# Point mutations in a minibinder against IS66 accessory protein TnpB

The target is the IS66 family insertion sequence element accessory protein TnpB from Lactobacillaceae.

Target sequence: MNSDTEKDLKQLLAYTSYQKIYVITGKTDLRKGIDGLATFVKEEFDLDPFNNALFLFCGTKMDRFKALVWESDGFLLFYKRLENGRLLWPRKDSAAKLITQTQLKRFLQGFPLSPSVQPATIGAWY

Starting binder sequence: SSLTVYYRGQEFTVRETPDGLEIRAVLTPGAEPIQRRLAEKLAYRILASGFYDNPIRIRFVRADGVEIVREVRPPQ

Predicted complex (target, then binder):
């Protein structure tokens, strides 16, 4: 019952975001407000923050995230701080990576985001 | 098990209760109409998702400690 309740809250973010989902890799200074994060997305990644896409940012301490999405008359800013543990956030290169809603759901359940597609040298099996 | 939501300068908390989701806000003098409207819009966004089909309670706490509860129901 309580674990289902916690799942529902974690999934709320994923289900209320029907748009493209971008993970901003690396650490972000979350003291930026809504306008700062929107400007950051536009200026650093040339992405339109008003295009109803969800943008996820990880704080410098790796214990919290913010999510930003445009809602018709203003931005919604979601904030979650972990009580224990740290986020398993992609740390390479500051980039905006498109993820699926399934990947977001798994991340909110505590799994890492999918690694980049690296064909380990497995394709050398001939 | 709660989520903080910031929306047009207002702060809400969304949490699960035994009776379903609850959106909570502390009412700021002079901002009550906008706080109510935004809380309802957040509730409708959740209901429009198609993944939550129960009523959502909106709980406002006034500075004097009085609580005002509204219920937003899924559309028919």
């Amino acid at each position: 019952m309580n674990s289902d309740t916690e799942k529902d809250l974690k999934q709320l973010l994923a289900y209320t975001s029907y748009q493209k989902i971008y993970v901003i890799t690396g650490k972000t200074d979350l003291r930026k407000g809504i306008d700062g994060l929107a400007t950051f997305v536009k200026e650093e990644f040339d992405l339109d923050p008003f295009n109803n896409a969800l943008f996820l940012f990880c704080g410098t301490k790796m214990d919290r995230f913010k999510a930003l999405v445009w809602e018709s008359d203003g931005f919604l800013l979601f904030y979650k701080r972990l009580e224990n543990g740290r986020l398993l956030w992609p740390r390479k290169d500051s980039a905006a990576k498109l993820i699926t809603q399934t990947q977001l759901k798994r991340f909110l359940q505590g799994f890492p985001l999918s690694p980049s597609v690296q064909p380990a040298t497995i394709g050398a099996w001939y | 098990s709660s989520l903080t939501v910031y929306y047009r300068g207002q702060e809400f908390t969304v949490r699960e209760t035994p009776d379903g989701l609850e959106i909570r806000a502390v009412l700021t003098p002079g901002a009550e109409p906008i706080q109510r409207r935004l809380a309802e819009k957040l509730a409708y966004r959740i209901l429009a998702s198609g993944f939550y089909d129960n009523p959502i309670r909106i709980r406002f706490v006034r500075a004097d400690g009085v609580e005002i509860v509204r219920e937003v129901r899924p559309p028919q």

All structures and changes in binding described here are computational predictions, and none has been observed experimentally.

## 1. Ser1 to Glu

Mutating binder Ser1 to Glu gives a variant that underperforms the starting design in silico. The mutation adds a negative charge to the N-terminal loop. Neither sequence can be placed reliably on the target, so contacts cannot explain the result. Ser1 is kept.

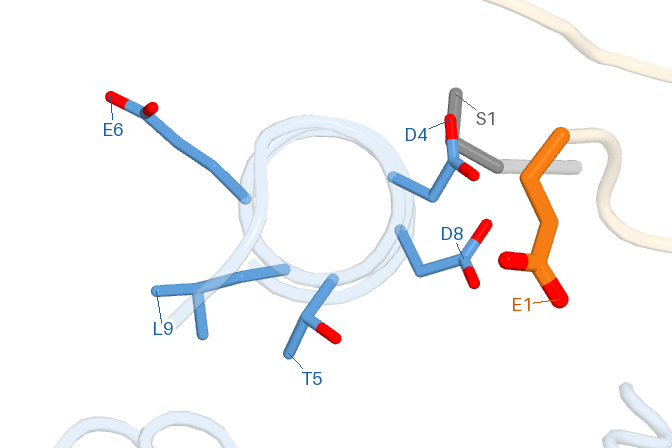
Ser1 to Glu, with the old side chain in gray, the new one in orange, and target Asp4, Thr5, Glu6, Asp8 and Leu9 in blue. These views use one predicted model apiece and draw its polar contacts as dashes; the text counts only contacts that most of the models share.

## 2. Ser49 to Phe

The calculation disfavors Ser49 to Phe relative to the starting design. A small hydroxyl side chain in the binder's helix becomes a bulky aromatic one, but the binding mode is uncertain both before and after. The mutation is dropped.

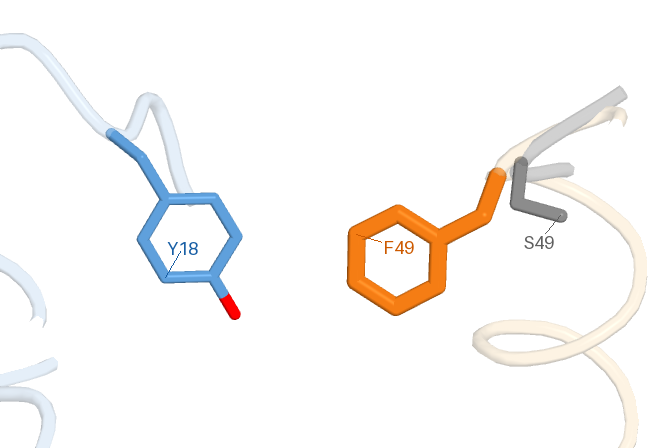
Ser49 to Phe near target Tyr18, with the old binder superimposed on the new pose.

## 3. Arg45 to Pro

Arg45 to Pro performs about as well as the starting design in silico. Proline removes a positive charge and would ordinarily strain the binder's helix. With neither design reliably docked, the tie says little about what this position needs, and the starting design remains the reference.

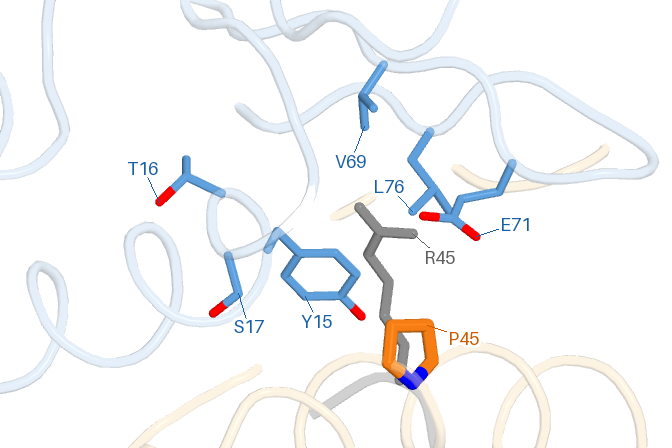
Arg45 to Pro, with target Tyr15, Thr16, Ser17, Val69, Glu71 and Leu76.

## 4. Arg8 to Tyr

Changing Arg8 to Tyr is expected to reduce affinity. A binder loop trades a flexible cation for a neutral aromatic ring, but there is still no dependable model of the complex from which to read a cause. Arg8 stays.

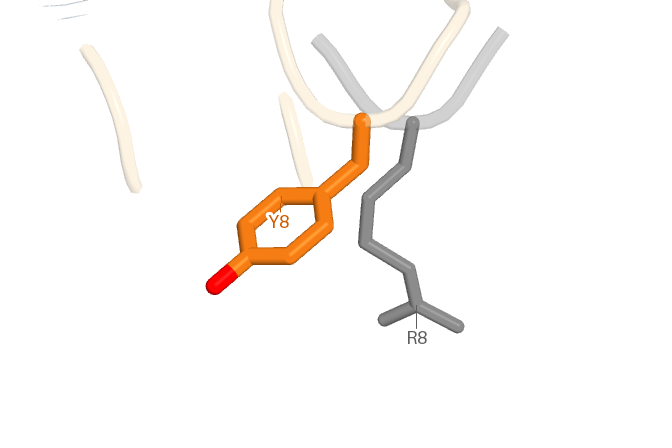
Arg8 to Tyr, with the old binder superimposed on the new pose and no target residue near enough to draw.

## 5. Thr4 to Trp

The Thr4 to Trp variant outperforms the starting design in silico. The binder now takes up a well-defined position, in which Trp4, on its first strand, forms a main-chain hydrogen bond with the backbone of target Tyr79 and rests against that residue.

Target Tyr79 also lies in a strand, so the arrangement suggests strand pairing. Threonine could supply the same backbone bond, and the advantage of tryptophan may be a broad indole surface that steadies the pairing. This variant becomes the best design so far.

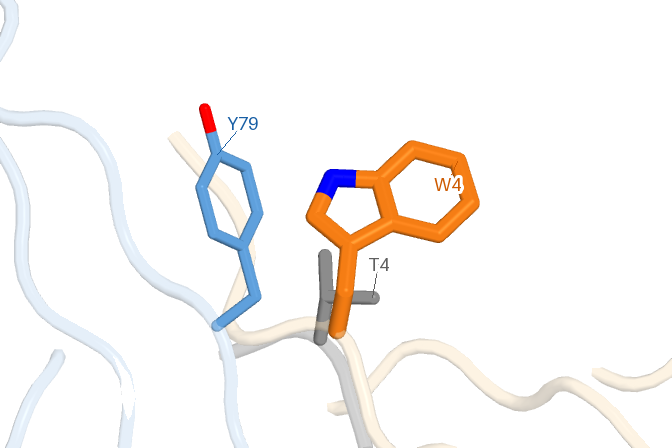
Thr4 to Trp beside target Tyr79.

## 6. Leu42 to Ser

With Leu42 mutated to Ser, the design is expected to be a far weaker binder than the best design so far. Leu42, in the binder's helix, lies against target Tyr15, whereas the variant has no reliable placement. Serine is probably too small and polar to cover the aromatic ring as leucine does. Leu42 is retained.

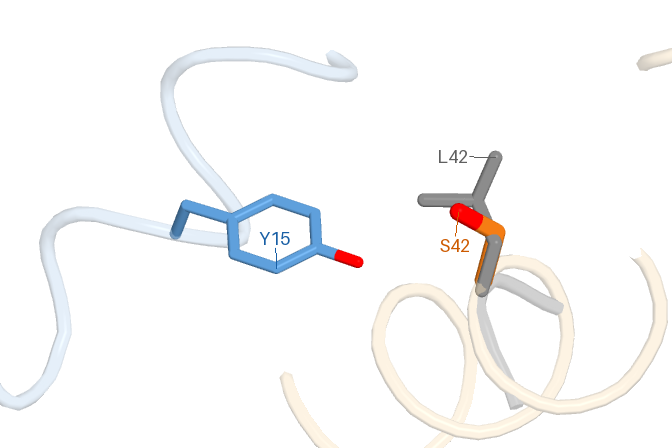
Leu42 to Ser near target Tyr15, with the variant superimposed on the earlier design's pose.

## 7. Leu38 to Tyr

Leu38 to Tyr is strongly disfavored by the calculation and is discarded. This leucine in the binder's helix only grazes target Asp73, yet with tyrosine the binding mode becomes uncertain. So marginal a contact does not explain the size of the effect, though the larger ring might disturb the seating of the helix.

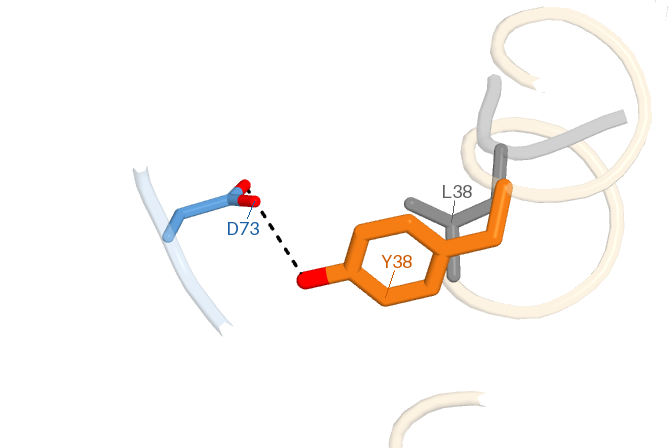
Leu38 to Tyr near target Asp73.

## 8. Leu3 to Phe

Mutation of Leu3 to Phe is expected to reduce affinity sharply. Leu3, on the binder's first strand, sits against target Phe78, and the variant no longer docks in a defined way. Both side chains are hydrophobic, which suggests that shape matters here: a rigid ring may not fit where branched leucine does. The design keeps Leu3.

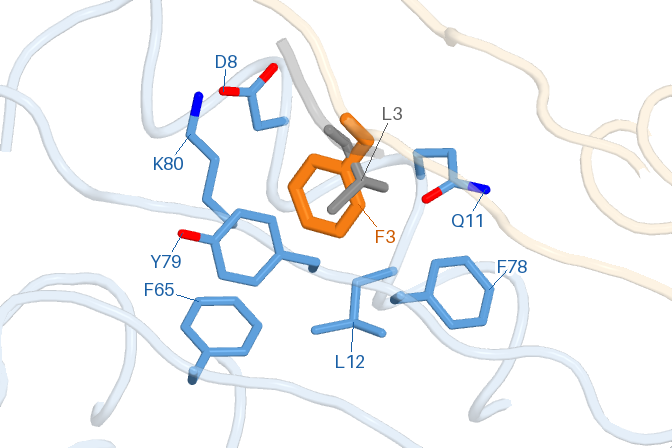
Leu3 to Phe among target Asp8, Gln11, Leu12, Phe65, Phe78, Tyr79 and Lys80.

## 9. Ile46 to Ala

The calculation favors Ile46 to Ala over the best design so far. Isoleucine at this position of the binder's helix contacts target Ala14, while alanine contacts the neighboring Tyr15.

The surrounding interface also rearranges. Binder Leu3, Arg45 and Tyr52 gain packing against target Gln11, Glu71 and Lys10, respectively. Binder Tyr7 and Lys41 lose their packing against target Glu71, and binder Phe51 leaves target Gln101. The smaller side chain plausibly lets the binder's helix settle more comfortably against the target's. Ala46 is carried forward with Trp4.

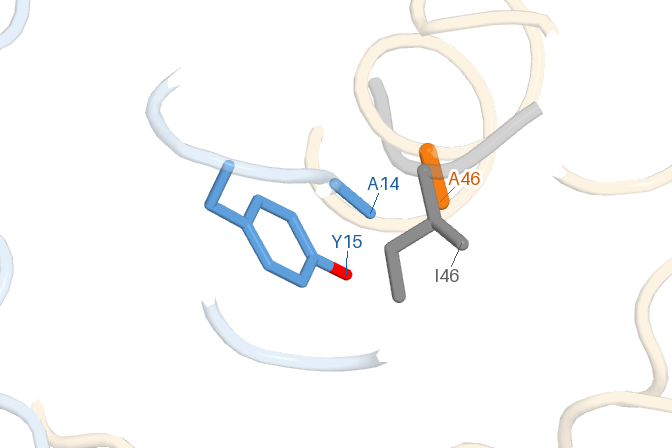
Ile46 to Ala beside target Ala14 and Tyr15.

## 10. Leu42 to Trp

The Leu42 to Trp variant underperforms the best design so far by a wide margin in silico. Binder Leu42 now touches both Tyr15 and Leu76 of the target, spanning a helix and a strand, and tryptophan leaves the complex poorly defined. Since serine also fares badly, the site appears to need a hydrophobic side chain of moderate size. Leucine stays.

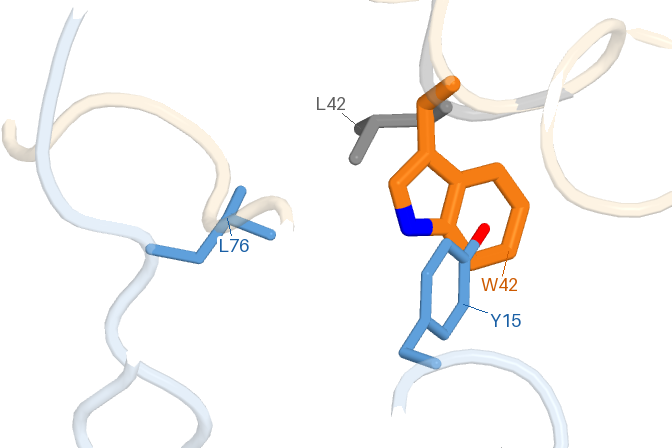
Leu42 to Trp near target Tyr15 and Leu76, with the variant superimposed on the earlier design's pose.

## 11. Leu38 to Asn

Leu38 to Asn is expected to give a weaker binder and is not adopted. Neither residue makes a persistent target contact in this background. Elsewhere, binder Ala46 gains packing against target Ala14 and binder Ser49 gains a hydrogen bond to its backbone, while binder Arg8 stops packing against target Asp73.

That loss may outweigh the gains. Alternatively, since tyrosine is also disfavored here, leucine may help to support the binder's own fold.

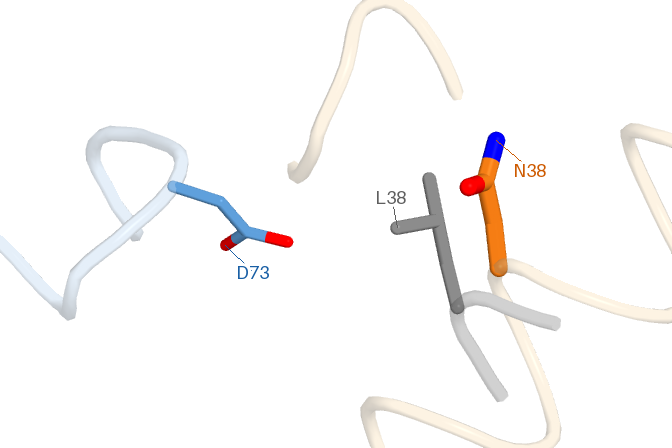
Leu38 to Asn, shown with target Asp73.

## 12. Ala43 to Val

Ala43 to Val is expected to leave affinity essentially unchanged. This position in the binder's helix has no consistent contact with the target in either form. Packing is lost between binder Ser49 and target Ala14 and between binder Tyr52 and target Lys10, apparently at little net cost. The best design so far keeps Ala43.

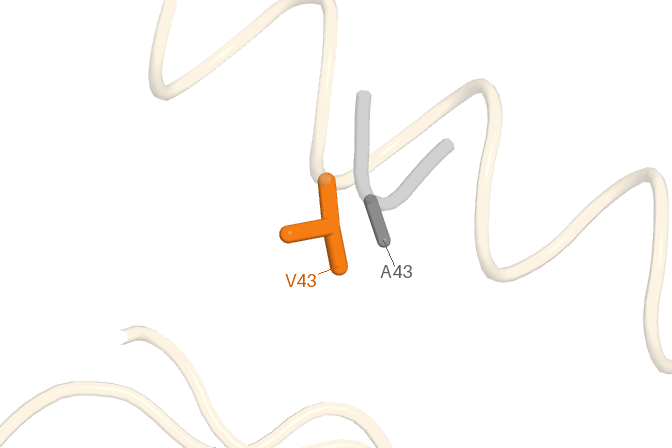
Ala43 to Val, with no target residue near enough to draw.

## 13. Arg8 to Gly

In silico, Arg8 to Gly underperforms the best design so far. Binder Arg8 lies against Asp73 in a target loop and forms a salt bridge with it, whereas glycine only brushes target Phe75. Loss of the charge pair is a likely cause, and added loop flexibility may contribute. The mutation is set aside.

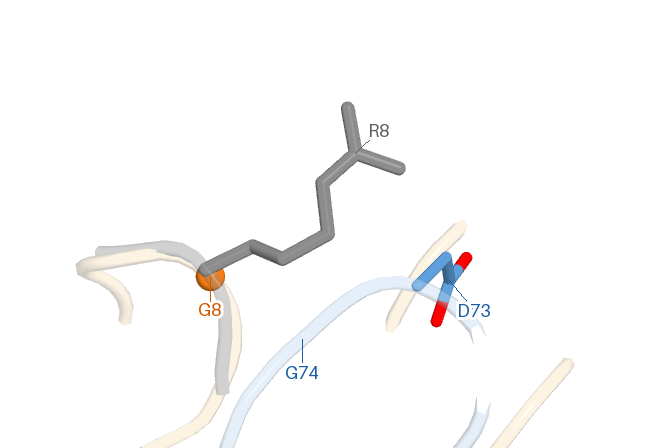
Arg8 to Gly near target Asp73 and Gly74.

## 14. Lys41 to Ser

Shortening Lys41 to Ser is expected to reduce affinity. From the binder's helix, lysine makes its own salt bridge to target Asp73, while serine has no lasting target contact. Binder Leu42 and Ala46 also lose their packing against target Tyr15, suggesting that the salt bridge helps hold the helix in place. Lys41 is kept.

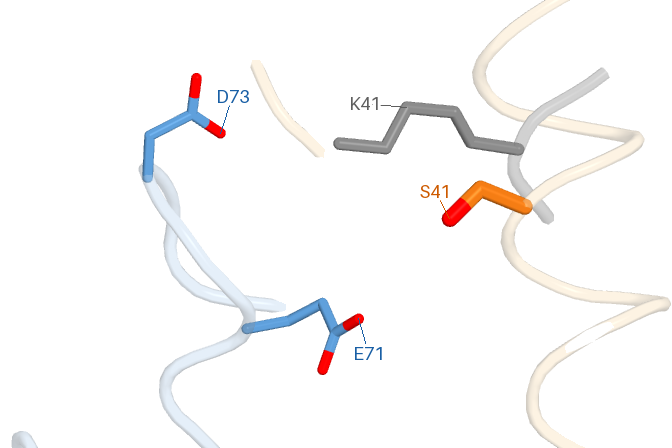
Lys41 to Ser near target Glu71 and Asp73.

## 15. Arg8 to Tyr

Arg8 to Tyr, now in the design carrying Trp4 and Ala46, is disfavored by the calculation. Tyrosine still lies against target Asp73 and adds a hydrogen bond to its backbone. However, the salt bridge is gone, as is the packing of binder Tyr7 against the same aspartate. Together with the glycine variant, this suggests that positive charge matters more than contact alone. Arginine remains.

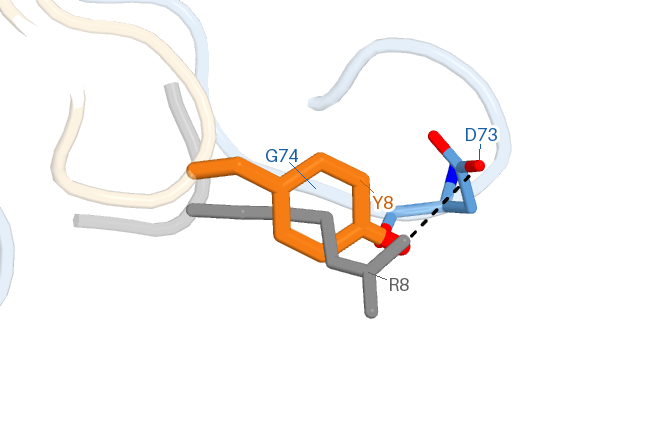
Arg8 to Tyr near target Asp73 and Gly74.

## 16. Tyr7 to Phe

The Tyr7 to Phe variant is expected to be a weaker binder than the best design so far. Tyr7, on the binder's first strand, hydrogen bonds to target Asp73 and contacts both it and target Leu76. Phenylalanine keeps the packing and extends it to target Glu71 and Gly74, but lacks the hydroxyl. The wider contact apparently cannot replace the hydrogen bond, and Tyr7 is retained.

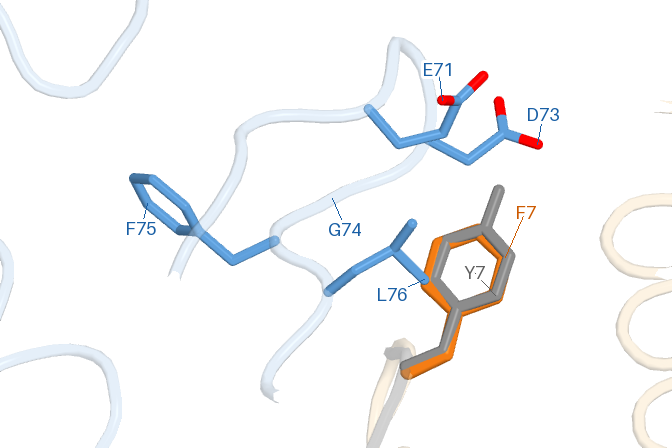
Tyr7 to Phe among target Glu71, Asp73, Gly74, Phe75 and Leu76.

## 17. Ser1 to Asn

The calculation neither favors nor disfavors Ser1 to Asn. Either residue at the binder's N-terminus makes a backbone hydrogen bond to target Lys80. A main-chain interaction need not depend on the side chain, which may explain why this neutral, polar exchange is tolerated. Ser1 is left in place.

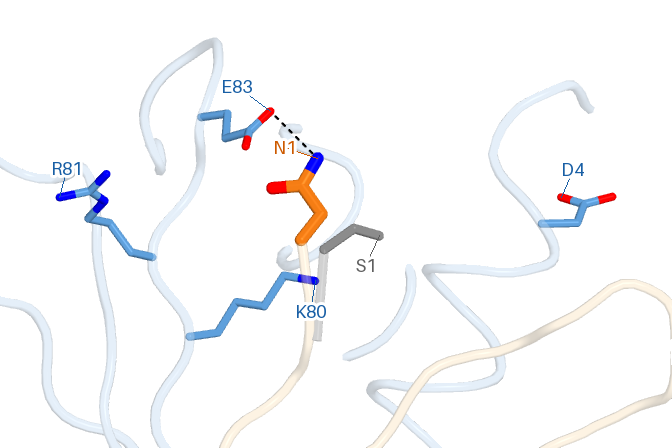
Ser1 to Asn, with target Asp4, Lys80, Arg81 and Glu83.

## 18. Ser49 to Phe

Introduced into the best design so far, Ser49 to Phe is expected to reduce affinity greatly. Binder Ser49 rests against target Ala14, whereas phenylalanine reaches target Thr16 and Ser17, and binder Tyr52 loses contact with target Lys10. That contact is also lost with Ala43 to Val at little cost, so the likelier problem is too much bulk against the target's helix. The mutation is rejected.

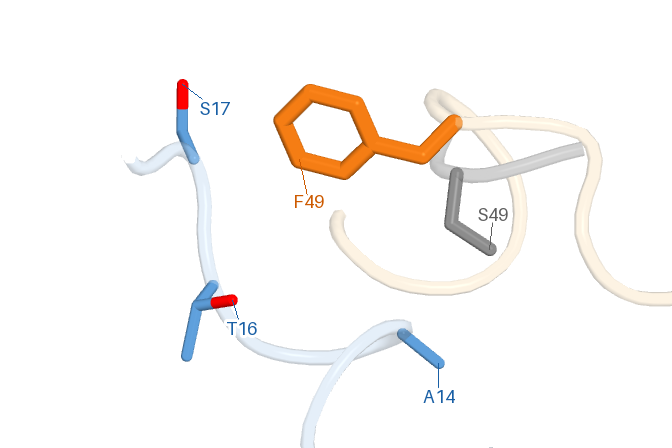
Ser49 to Phe near target Ala14, Thr16 and Ser17.

## 19. Val14 to Ser

Val14 to Ser far outperforms the best design so far in silico. Valine, on the binder's second strand, simply lies against target Gln11. Serine hydrogen bonds to both Gln11 and Tyr15 of the target and also packs against Tyr15. Its small hydroxyl side chain can donate and accept hydrogen bonds, which seems to suit the amide and phenol presented by this face of the target's helix.

Elsewhere, binder Arg15 and Phe51 gain backbone hydrogen bonds to target Gln11 and Lys10, respectively, and binder Arg45 gains a salt bridge to target Asp73. The size of the improvement may therefore reflect a closer fit across the interface. Ser14 is adopted.

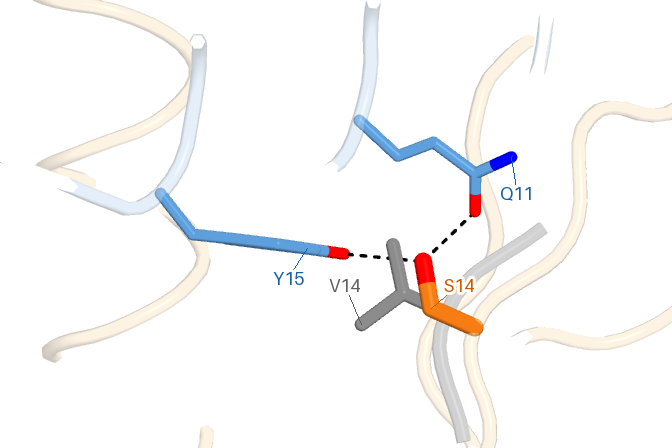
Val14 to Ser beside target Gln11 and Tyr15.

## Final design

The best design overall combines Thr4 to Trp, Val14 to Ser and Ile46 to Ala. It is expected to be a far stronger binder than the starting design, and its interface is predicted with confidence.

Final binder sequence: SSLWVYYRGQEFTSRETPDGLEIRAVLTPGAEPIQRRLAEKLAYRALASGFYDNPIRIRFVRADGVEIVREVRPPQ

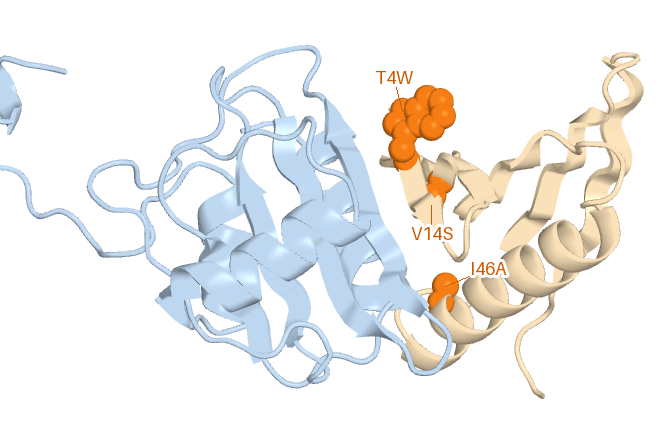
The final complex, with the target in pale blue, the binder in pale orange, and side chains that differ from the start as orange spheres.

## What the predictions favor against this target

Along the target strand containing Leu77, Phe78 and Tyr79, the predictions favor a paired binder strand. Binder Trp4 and Tyr6 supply backbone hydrogen bonds and packing, while binder Leu3 and Val5 cover target Phe78. Tryptophan is preferred to threonine at binder position 4, but leucine is preferred to phenylalanine at position 3.

Against the target helix around Gln11, Ala14 and Tyr15, they favor closely sized side chains on the binder: a small hydrogen-bonding residue at position 14, leucine at 42, and small residues at 46 and 49.

At the target's acidic Glu71 and Asp73, they favor positive charges and hydrogen-bond donors. Binder Arg8, Lys41 and the Tyr7 hydroxyl are each supported by variants that remove them. Binder Arg45 forms salt bridges here too, although its only mutation comes before the binder has a defined pose.

The changes to avoid in the binder, according to the calculation, are loss of the charge at 8 or 41, loss of the hydroxyl at 7, aromatic bulk at 3, 42 or 49, and a small polar residue at 42. Binder Leu38 is also best kept, even though it makes little direct contact with the target.